User: The target is an HMA domain-containing protein from Linum, possibly just one domain of it: MTLQKRIVFKLHFNCEKSQSKALQIAAGTEGVNFVGLEGECKEYLVVVGDRVNPEKLTINLRKKLKMVELLSVDTEDSD

The starting antibody Fv is: VH: QVQLQQSDAELVKPGASVKISCKASGYTSPSLYIHWAKQKPEQGLEWIGYISLNSGSTKYNEKFKGKATLTADKSSSTAYMQLNSLTSEDSAVYFCKRLHPIHWGQGTTLTVSS VL: DIQMTQSPASLSVSVGETVTITCRASENIIRLLAWYQQKQGKSPQLLVYAASNLEDGVPSRFSGSGSGTQYSLKINSLQSEDFGSYYCQHFLTGSATFGGGTRLEIK

The two are predicted to dock like this:
Amino acid sequence: MTLQKRIVFKLHFNCEKSQSKALQIAAGTEGVNFVGLEGECKEYLVVVGDRVNPEKLTINLRKKLKMVELLSVDTEDSD
Amino acid sequence: QVQLQQSDAELVKPGASVKISCKASGYTSPSLYIHWAKQKPEQGLEWIGYISLNSGSTKYNEKFKGKATLTADKSSSTAYMQLNSLTSEDSAVYFCKRLHPIHWGQGTTLTVSS
Amino acid sequence: DIQMTQSPASLSVSVGETVTITCRASENIIRLLAWYQQKQGKSPQLLVYAASNLEDGVPSRFSGSGSGTQYSLKINSLQSEDFGSYYCQHFLTGSATFGGGTRLEIK
């Protein structure tokens, strides 16, 4: 069993280009095992990984995207 | 739109166990997390823990380890909380809540009476 | 676990006044904080998320602020429907504990 972090962001500027860019940045981050979009408008970026720094990822997302907010960080066991 | 429907109020005797349900409807996300909270009459909210509906992964507030057990049925999008060895201190309203977006269930009142 | 200290525990105020409620976290919660309003007998309702984002439909007289370990909810020009209880909750490291609450009562 491996402990992983689940990190959730809200994408305030929510279009297909922003969604795609958010997924690219998150998927390219060291330690990330899963990325996805959730919510009725796909406004929530979900990132799961081990040893992922939530504050650093927030900074990197904000370099390329407008109005990204870190909403939660949780710890969970990997399957 | 996601809605959370909790099971009906319970009246139980000390020493018994009870299982409270929280059914998510309108759900479209495979990684929904359900949080649980306790509120005694005229008192504040206490966080109990959460469960992932997809994986069954849990986390508990240390105060509630041994008292509460969280489970889920992925196929019915339902989370459950079992409370064991009930005493009058367990009499409260219990809420479930999801995140992203934050949405609360209606609450389930538990009365433990001798 | 991260402890949330909310103050004041209660306030007795008049309609039209300005109220500030604070939450202090035992460690930096990096703005992972929500504020709720709860009317007697009802479920809590979200007011503010991520420290300063006002939920859709919440009156603009409500505002959230703060960073690090200290956060505030401000209510300008209090209305009669604003009486009730208020809670903060953090969302860091999976332990999502609440502040102790603030009961806002009519003077």
């Amino acid at each position: 069993m491996t402990l992983q972090k689940r990190i959730v962001f809200k994408l305030h500027f929510n279009c297909e280009k922003s969604q795609s860019k958010a997924l690219q940045i998150a998927a390219g981050t060291e330690g990330v095992n899963f990325v996805g979009l959730e919510g009725e408008c796909k406004e929530y970026l979900v990132v799961v990984g081990d040893r992922v720094n939530p504050e650093k990822l927030t900074i990197n997302l904000r370099k390329k995207l407008k109005m990204v907010e870190l909403l939660s960080v949780d710890t969970e066991d990997s399957d | 739109q996601v809605q959370l429907q909790q099971s009906d109020a319970e009246l139980v005797k000390p020493g018994a166990s009870v299982k409270i349900s929280c059914k998510a409807s309108g759900y479209t996300s495979p990684s929904l997390y359900i949080h649980w909270a306790k509120q005694k009459p005229e008192q504040g909210l206490e966080w109990i823990g959460y469960i992932s509906l997809n994986s069954g992964s849990t986390k508990y507030n240390e105060k509630f380890k041994g008292k509460a057990t969280l489970t889920a049925d992925k196929s019915s999008s339902t989370a459950y909380m079992q409370l064991n060895s009930l005493t009058s201190e367990d009499s409260a309203v219990y809420f479930c809540k999801r995140l992203h977006p934050i949405h609360w269930g209606q609450g389930t009142t538990l009365t433990v009476s001798s | 676990d991260i402890q949330m200290t909310q103050s004041p525990a209660s306030l007795s105020v008049s309609v039209g006044e300005t109220v500030t409620i604070t939450c202090r976290a035992s460690e930096n919660i990096i703005r992972l904080l929500a504020w709720y309003q709860q009317k007697q007998g009802k479920s809590p309702q979200l007011l503010v998320y991520a420290a300063s984002n006002l939920e859709d439909g919440v009156p603009s007289r409500f505002s959230g602020s703060g960073s690090g370990t200290q956060y505030s909810l401000k209510i300008n020009s209090l209305q009669s429907e604003d009486f009730g209880s208020y809670y903060c909750q953090h969302f860091l490291t999976g332990s999502a504990t609440f502040g102790g609450g603030t009961r806002l009562e009519i003077k």

Where does it sit?

Reply: Every structure and binding outcome here is a computational prediction, not a measurement. In the model, the antibody lies across target strands carrying Arg6, Val8, Lys10, Glu38, Tyr44 and the stretch from Glu69 to Glu76, and reaches helical Glu55. H: and L: mark the antibody's heavy and light chains, target residues have no prefix, and numbering is sequential along each chain. Each variant is built on and compared with the reference, the best design so far.

User: L:Ala50 in CDR-L2 only grazes Glu69, Leu70 and Leu71. What about L: alanine 50 to phenylalanine?

Reply: The calculation strongly disfavors it and finds no reliable pose. A ring probably needs more room than this spot offers.

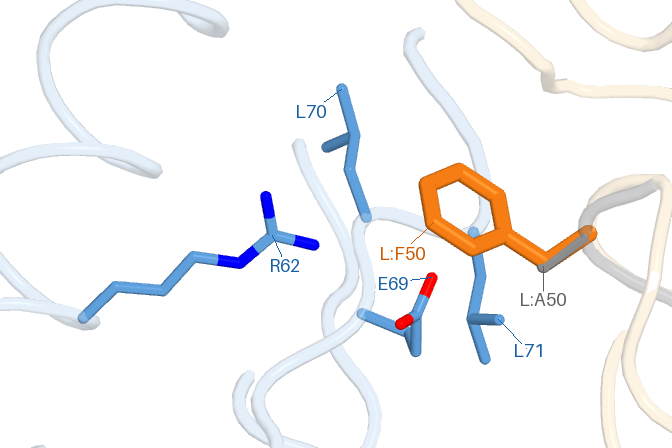
L: alanine 50 to phenylalanine, overlaid on the reference pose near Arg62 and Glu69 to Leu71, with the old side chain gray, the new one orange and target residues blue. These views use one predicted model apiece and draw its polar contacts as dashes; the text goes by what most predictions agree on, which may be fewer bonds.

User: The backbone of L:Gly94 in CDR-L3 hydrogen-bonds to Asp74. What does L: glycine 94 to arginine do?

Reply: Predicted affinity decreases sharply, and the placement becomes uncertain. Arginine could in principle pair with Asp74, but the loop may need glycine's small size or backbone freedom.

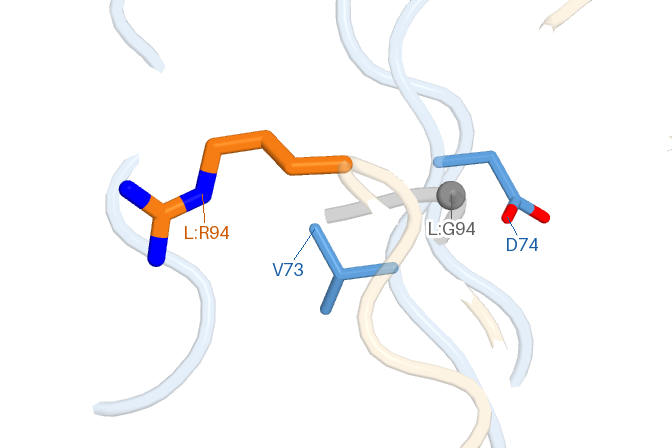
L: glycine 94 to arginine, overlaid on the reference pose beside Val73 and Asp74.

User: H:Tyr33 in CDR-H1 rests against Arg6 and hydrogen-bonds to Glu76, while L:Leu32 in CDR-L1 lies against Leu70 through Val73. Suppose we combine H: tyrosine 33 to arginine with L: leucine 32 to glutamate?

Reply: The pair is heavily disfavored by the calculation, with no dependable pose. Burying a carboxylate against that mostly nonpolar stretch could be costly, though this variant cannot separate the replacements.

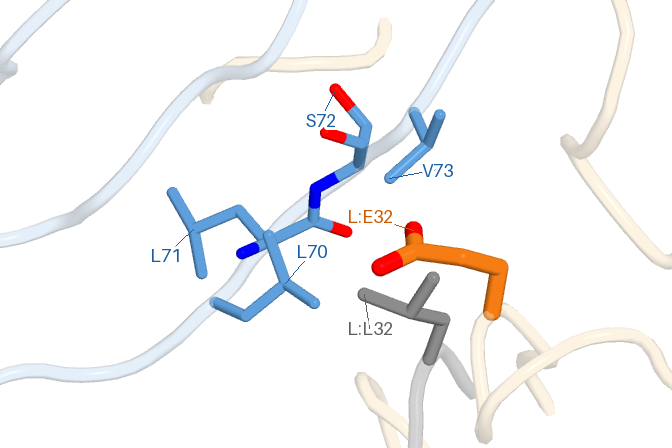
L: leucine 32 to glutamate, with Leu70, Leu71, Ser72 and Val73.

User: L:Phe91 in CDR-L3 presses on Ser72 and shares a backbone hydrogen bond with Val73. How does L: phenylalanine 91 to isoleucine fare?

Reply: Predicted affinity falls a long way, and no convincing complex emerges. A branched side chain may fill the space poorly or disturb the backbone pairing.

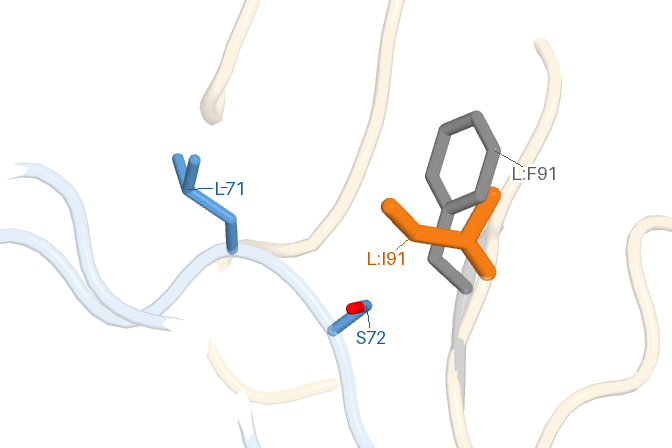
L: phenylalanine 91 to isoleucine, overlaid on the reference pose near Leu71 and Ser72.

User: L:Ile30 in CDR-L1 leans on Glu55. And L: isoleucine 30 to asparagine?

Reply: This is strongly disfavored by the calculation, which cannot place the antibody reliably. Although Glu55 is charged, the contact probably depends on nonpolar packing that a small amide supplies poorly.

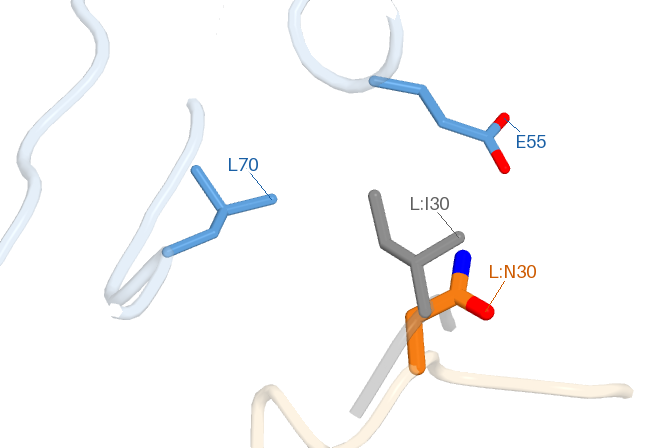
L: isoleucine 30 to asparagine, with Glu55 and Leu70.

User: H:Tyr33 still meets Arg6 and Glu76, and L:Ile30 meets Glu55. What about H: tyrosine 33 to arginine together with L: isoleucine 30 to leucine?

Reply: Predicted affinity increases, and this becomes the reference. H:Arg33 forms salt bridges with Asp74 and Glu76, despite the like charge of nearby Arg6, while L:Leu30 keeps the packing on Glu55. The salt bridges are a plausible cause, but neither replacement is tested alone. The result also points suspicion at L:Glu32 in the earlier pair.

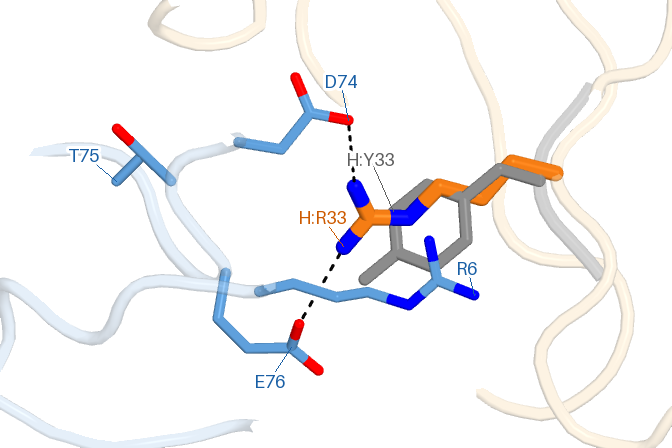
H: tyrosine 33 to arginine, with Arg6, Asp74, Thr75 and Glu76.

User: L:Asn53 in CDR-L2 sits against Glu69. What happens with L: asparagine 53 to lysine?

Reply: Predicted affinity is essentially unchanged, so the reference stays. Lysine touches Glu69 without forming a salt bridge, and H:Ser31 loses its backbone hydrogen bond to Arg6. Opposite charges apparently gain little from proximity alone.

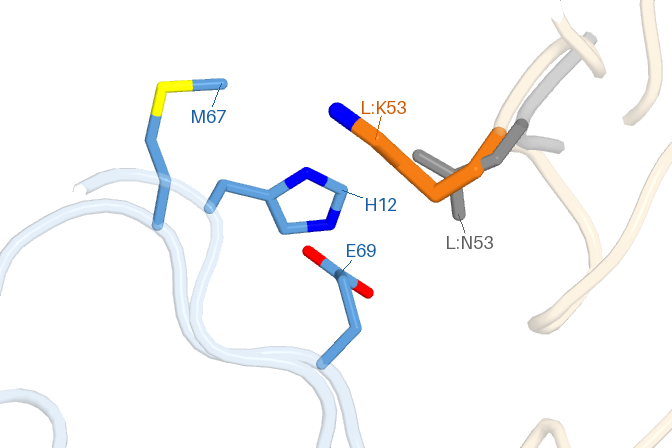
L: asparagine 53 to lysine, with His12, Met67 and Glu69.

User: The framework residue L:Tyr49 hydrogen-bonds to Lys10 and contacts His12 and Leu71. How about L: tyrosine 49 to arginine?

Reply: The calculation disfavors it. Arginine gains a salt bridge with Glu69 but gives up the tyrosine's contacts and brings positive charge close to Lys10. Those costs likely outweigh the new pairing.

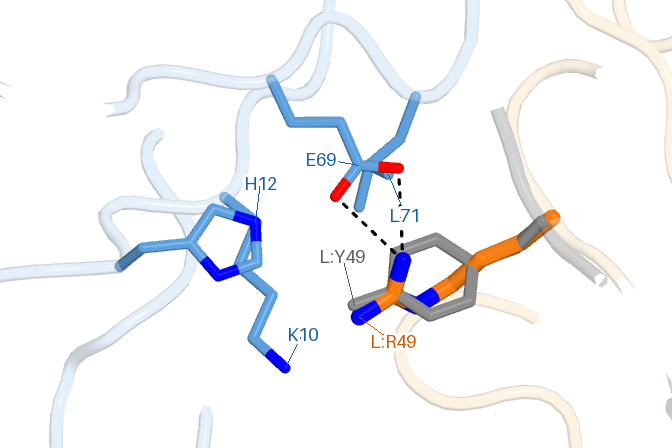
L: tyrosine 49 to arginine, with Lys10, His12, Glu69 and Leu71.

User: L:Leu32 covers Leu70 through Val73, and L:Phe91 meets Ser72 and Val73. What if we pair L: leucine 32 to phenylalanine with L: phenylalanine 91 to glutamine?

Reply: There is a large decrease in predicted affinity and no trustworthy pose. Crowding at L:32, loss of the ring at L:91, or both could be responsible.

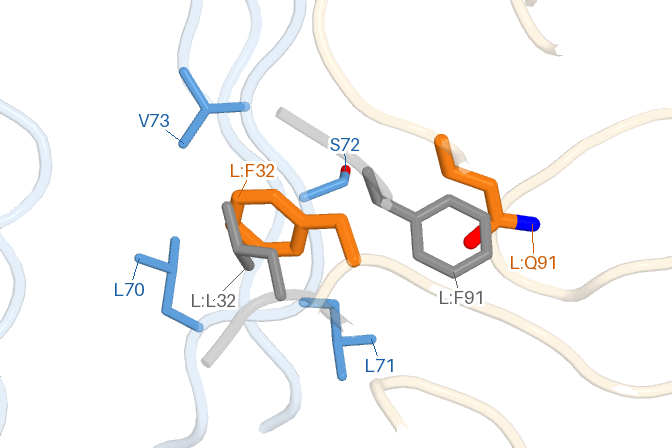
L: leucine 32 to phenylalanine and L: phenylalanine 91 to glutamine, with Leu70 through Val73.

User: At that same contact with Leu70 through Val73, what does L: leucine 32 to aspartate do by itself?

Reply: It is heavily disfavored by the calculation, leaving the pose unresolved. This supports the idea that the stretch tolerates a buried negative charge poorly.

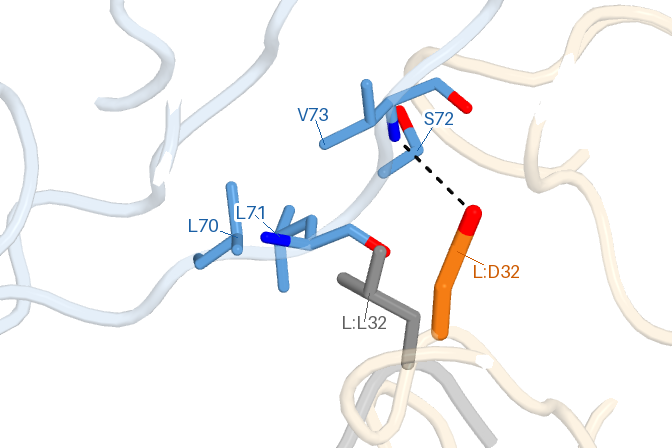
L: leucine 32 to aspartate, with Leu70 through Val73.

User: And L: leucine 32 to alanine, facing the same residues?

Reply: The calculation favors it, making it the new reference. Alanine only brushes Leu70 and Leu71. Elsewhere, L:Gly94 gains a backbone hydrogen bond with Val73, while H:Ser31 loses its backbone bond to Arg6. A small, uncharged side chain may let CDR-L3 settle closer to the target strand.

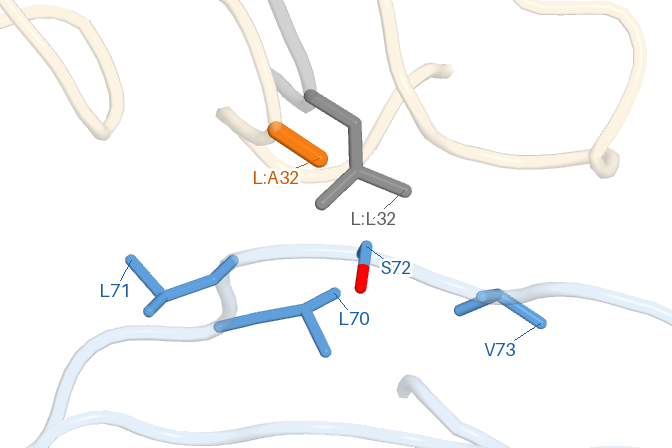
L: leucine 32 to alanine, with Leu70 through Val73.

User: L:Arg31 in CDR-L1 makes only glancing contact with Glu69 and Leu70. What about L: arginine 31 to phenylalanine?

Reply: Predicted affinity drops steeply, with no credible pose. Such light contacts do not explain a loss this large.

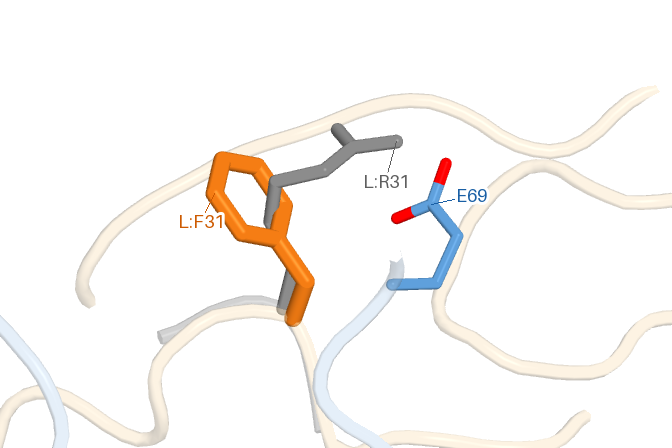
L: arginine 31 to phenylalanine, overlaid on the reference pose near Glu69.

User: L:Phe91 still rests on Ser72 and pairs with the backbone of Val73. How does L: phenylalanine 91 to tyrosine compare?

Reply: The calculation strongly disfavors it and settles on no reliable arrangement. The added hydroxyl may lack room or a partner. Together with the isoleucine result, this suggests a close fit to phenylalanine's shape.

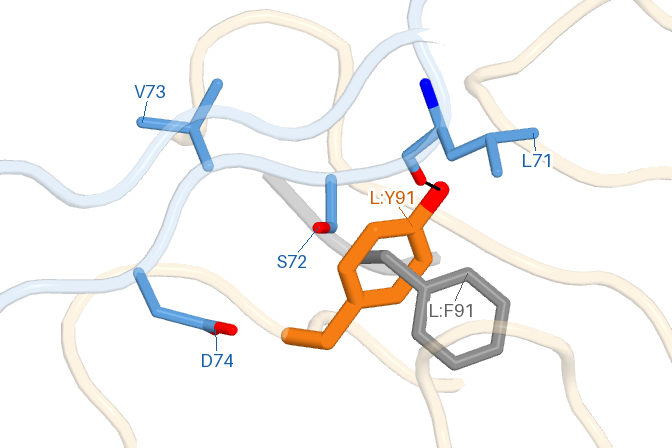
L: phenylalanine 91 to tyrosine, with Leu71, Ser72, Val73 and Asp74.

User: L:Leu92 in CDR-L3 lies against Val73. What comes of L: leucine 92 to tyrosine?

Reply: Predicted affinity increases, and the variant takes over as the reference. Tyrosine also packs against Val73. Its broader ring may cover that surface better, though no new contact accounts for the gain.

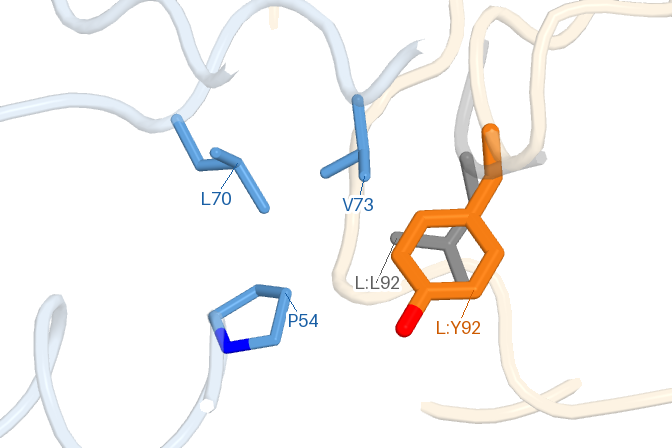
L: leucine 92 to tyrosine, with Pro54, Leu70 and Val73.

User: L:Ala50 now sits against Glu69, and L:Thr93 in CDR-L3 shares a backbone hydrogen bond with Val73. What about L: alanine 50 to isoleucine plus L: threonine 93 to aspartate?

Reply: Together they are strongly disfavored by the calculation. L:Ile50 contacts Glu69 and Leu71, L:Asp93 keeps the backbone bond, and L:Tyr92 gains contact with Pro54 and Leu70. However, L:Tyr49 loses its packing on Lys10 and Leu71. Isoleucine may displace that neighbor, or aspartate may be repelled by the acidic stretch around Asp74; the effects cannot be separated.

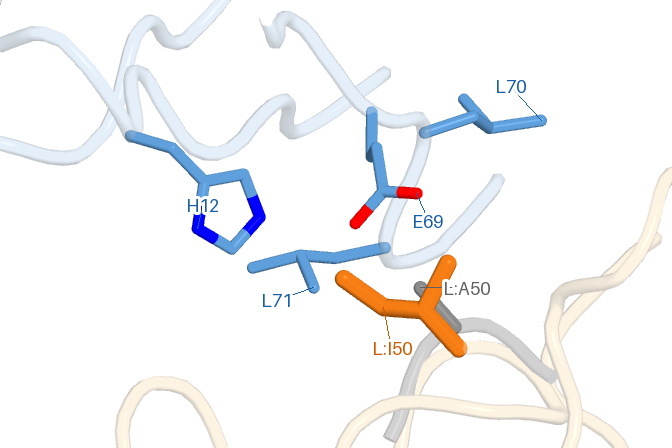
L: alanine 50 to isoleucine, with His12, Glu69, Leu70 and Leu71.

User: H:Ser31 in CDR-H1 hydrogen-bonds to Arg6 and Glu38. What does H: serine 31 to asparagine do?

Reply: Predicted affinity stays about level, and the reference is kept. Asparagine packs against both residues but hydrogen-bonds only to Glu38, so the added packing may offset the lost bond.

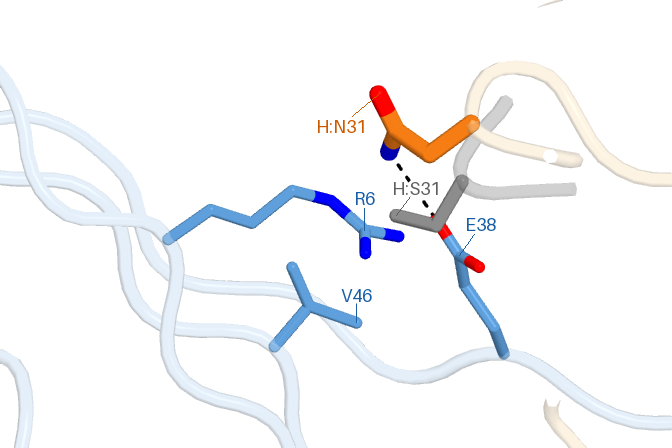
H: serine 31 to asparagine, with Arg6, Glu38 and Val46.

User: Which design is best overall?

Reply: The one carrying H:Arg33, L:Leu30, L:Ala32 and L:Tyr92. Its predicted affinity is far higher than that of the starting design, and its interface is modelled with confidence.

Its sequence is: VH: QVQLQQSDAELVKPGASVKISCKASGYTSPSLRIHWAKQKPEQGLEWIGYISLNSGSTKYNEKFKGKATLTADKSSSTAYMQLNSLTSEDSAVYFCKRLHPIHWGQGTTLTVSS VL: DIQMTQSPASLSVSVGETVTITCRASENILRALAWYQQKQGKSPQLLVYAASNLEDGVPSRFSGSGSGTQYSLKINSLQSEDFGSYYCQHFYTGSATFGGGTRLEIK

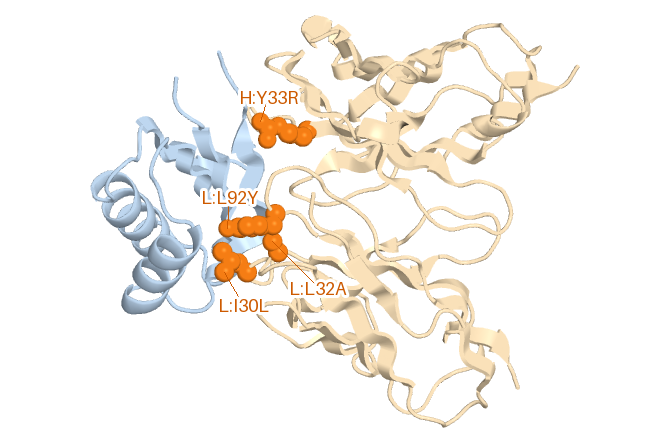
The whole final complex, with the target pale blue, the antibody pale orange and side chains that differ from the start as orange spheres.

User: So what does this target want from a binder?

Reply: The predictions favor a close fit along the strand from Leu70 to Val73. L:Phe91, L:Thr93 and L:Gly94 pair with the backbone of Val73, and L:Tyr92 covers that residue. This arrangement does best with phenylalanine at L:91, glycine at L:94 and small, uncharged alanines at L:32 and L:50.

Around it, the predictions favor a nonpolar side chain at L:30 against Pro54, Glu55 and Leu70, tyrosine at L:49 against Lys10 and Leu71, and keeping L:Arg31. H:Arg33 suits Asp74 and Glu76, although its gain comes jointly with L:Leu30. H:Ser29 and H:Ser31 hydrogen-bond to Glu38, and H:His100, never varied, contacts Val8, Tyr44, Leu71 and Ser72. H:31 and L:53 each tolerate the polar alternative tried.

The calculations argue against acid at L:32, bulk at L:50 or L:94, a small amide at L:30, even modest changes to L:Phe91, and trading the contacts of L:Tyr49 for a salt bridge beside a like charge.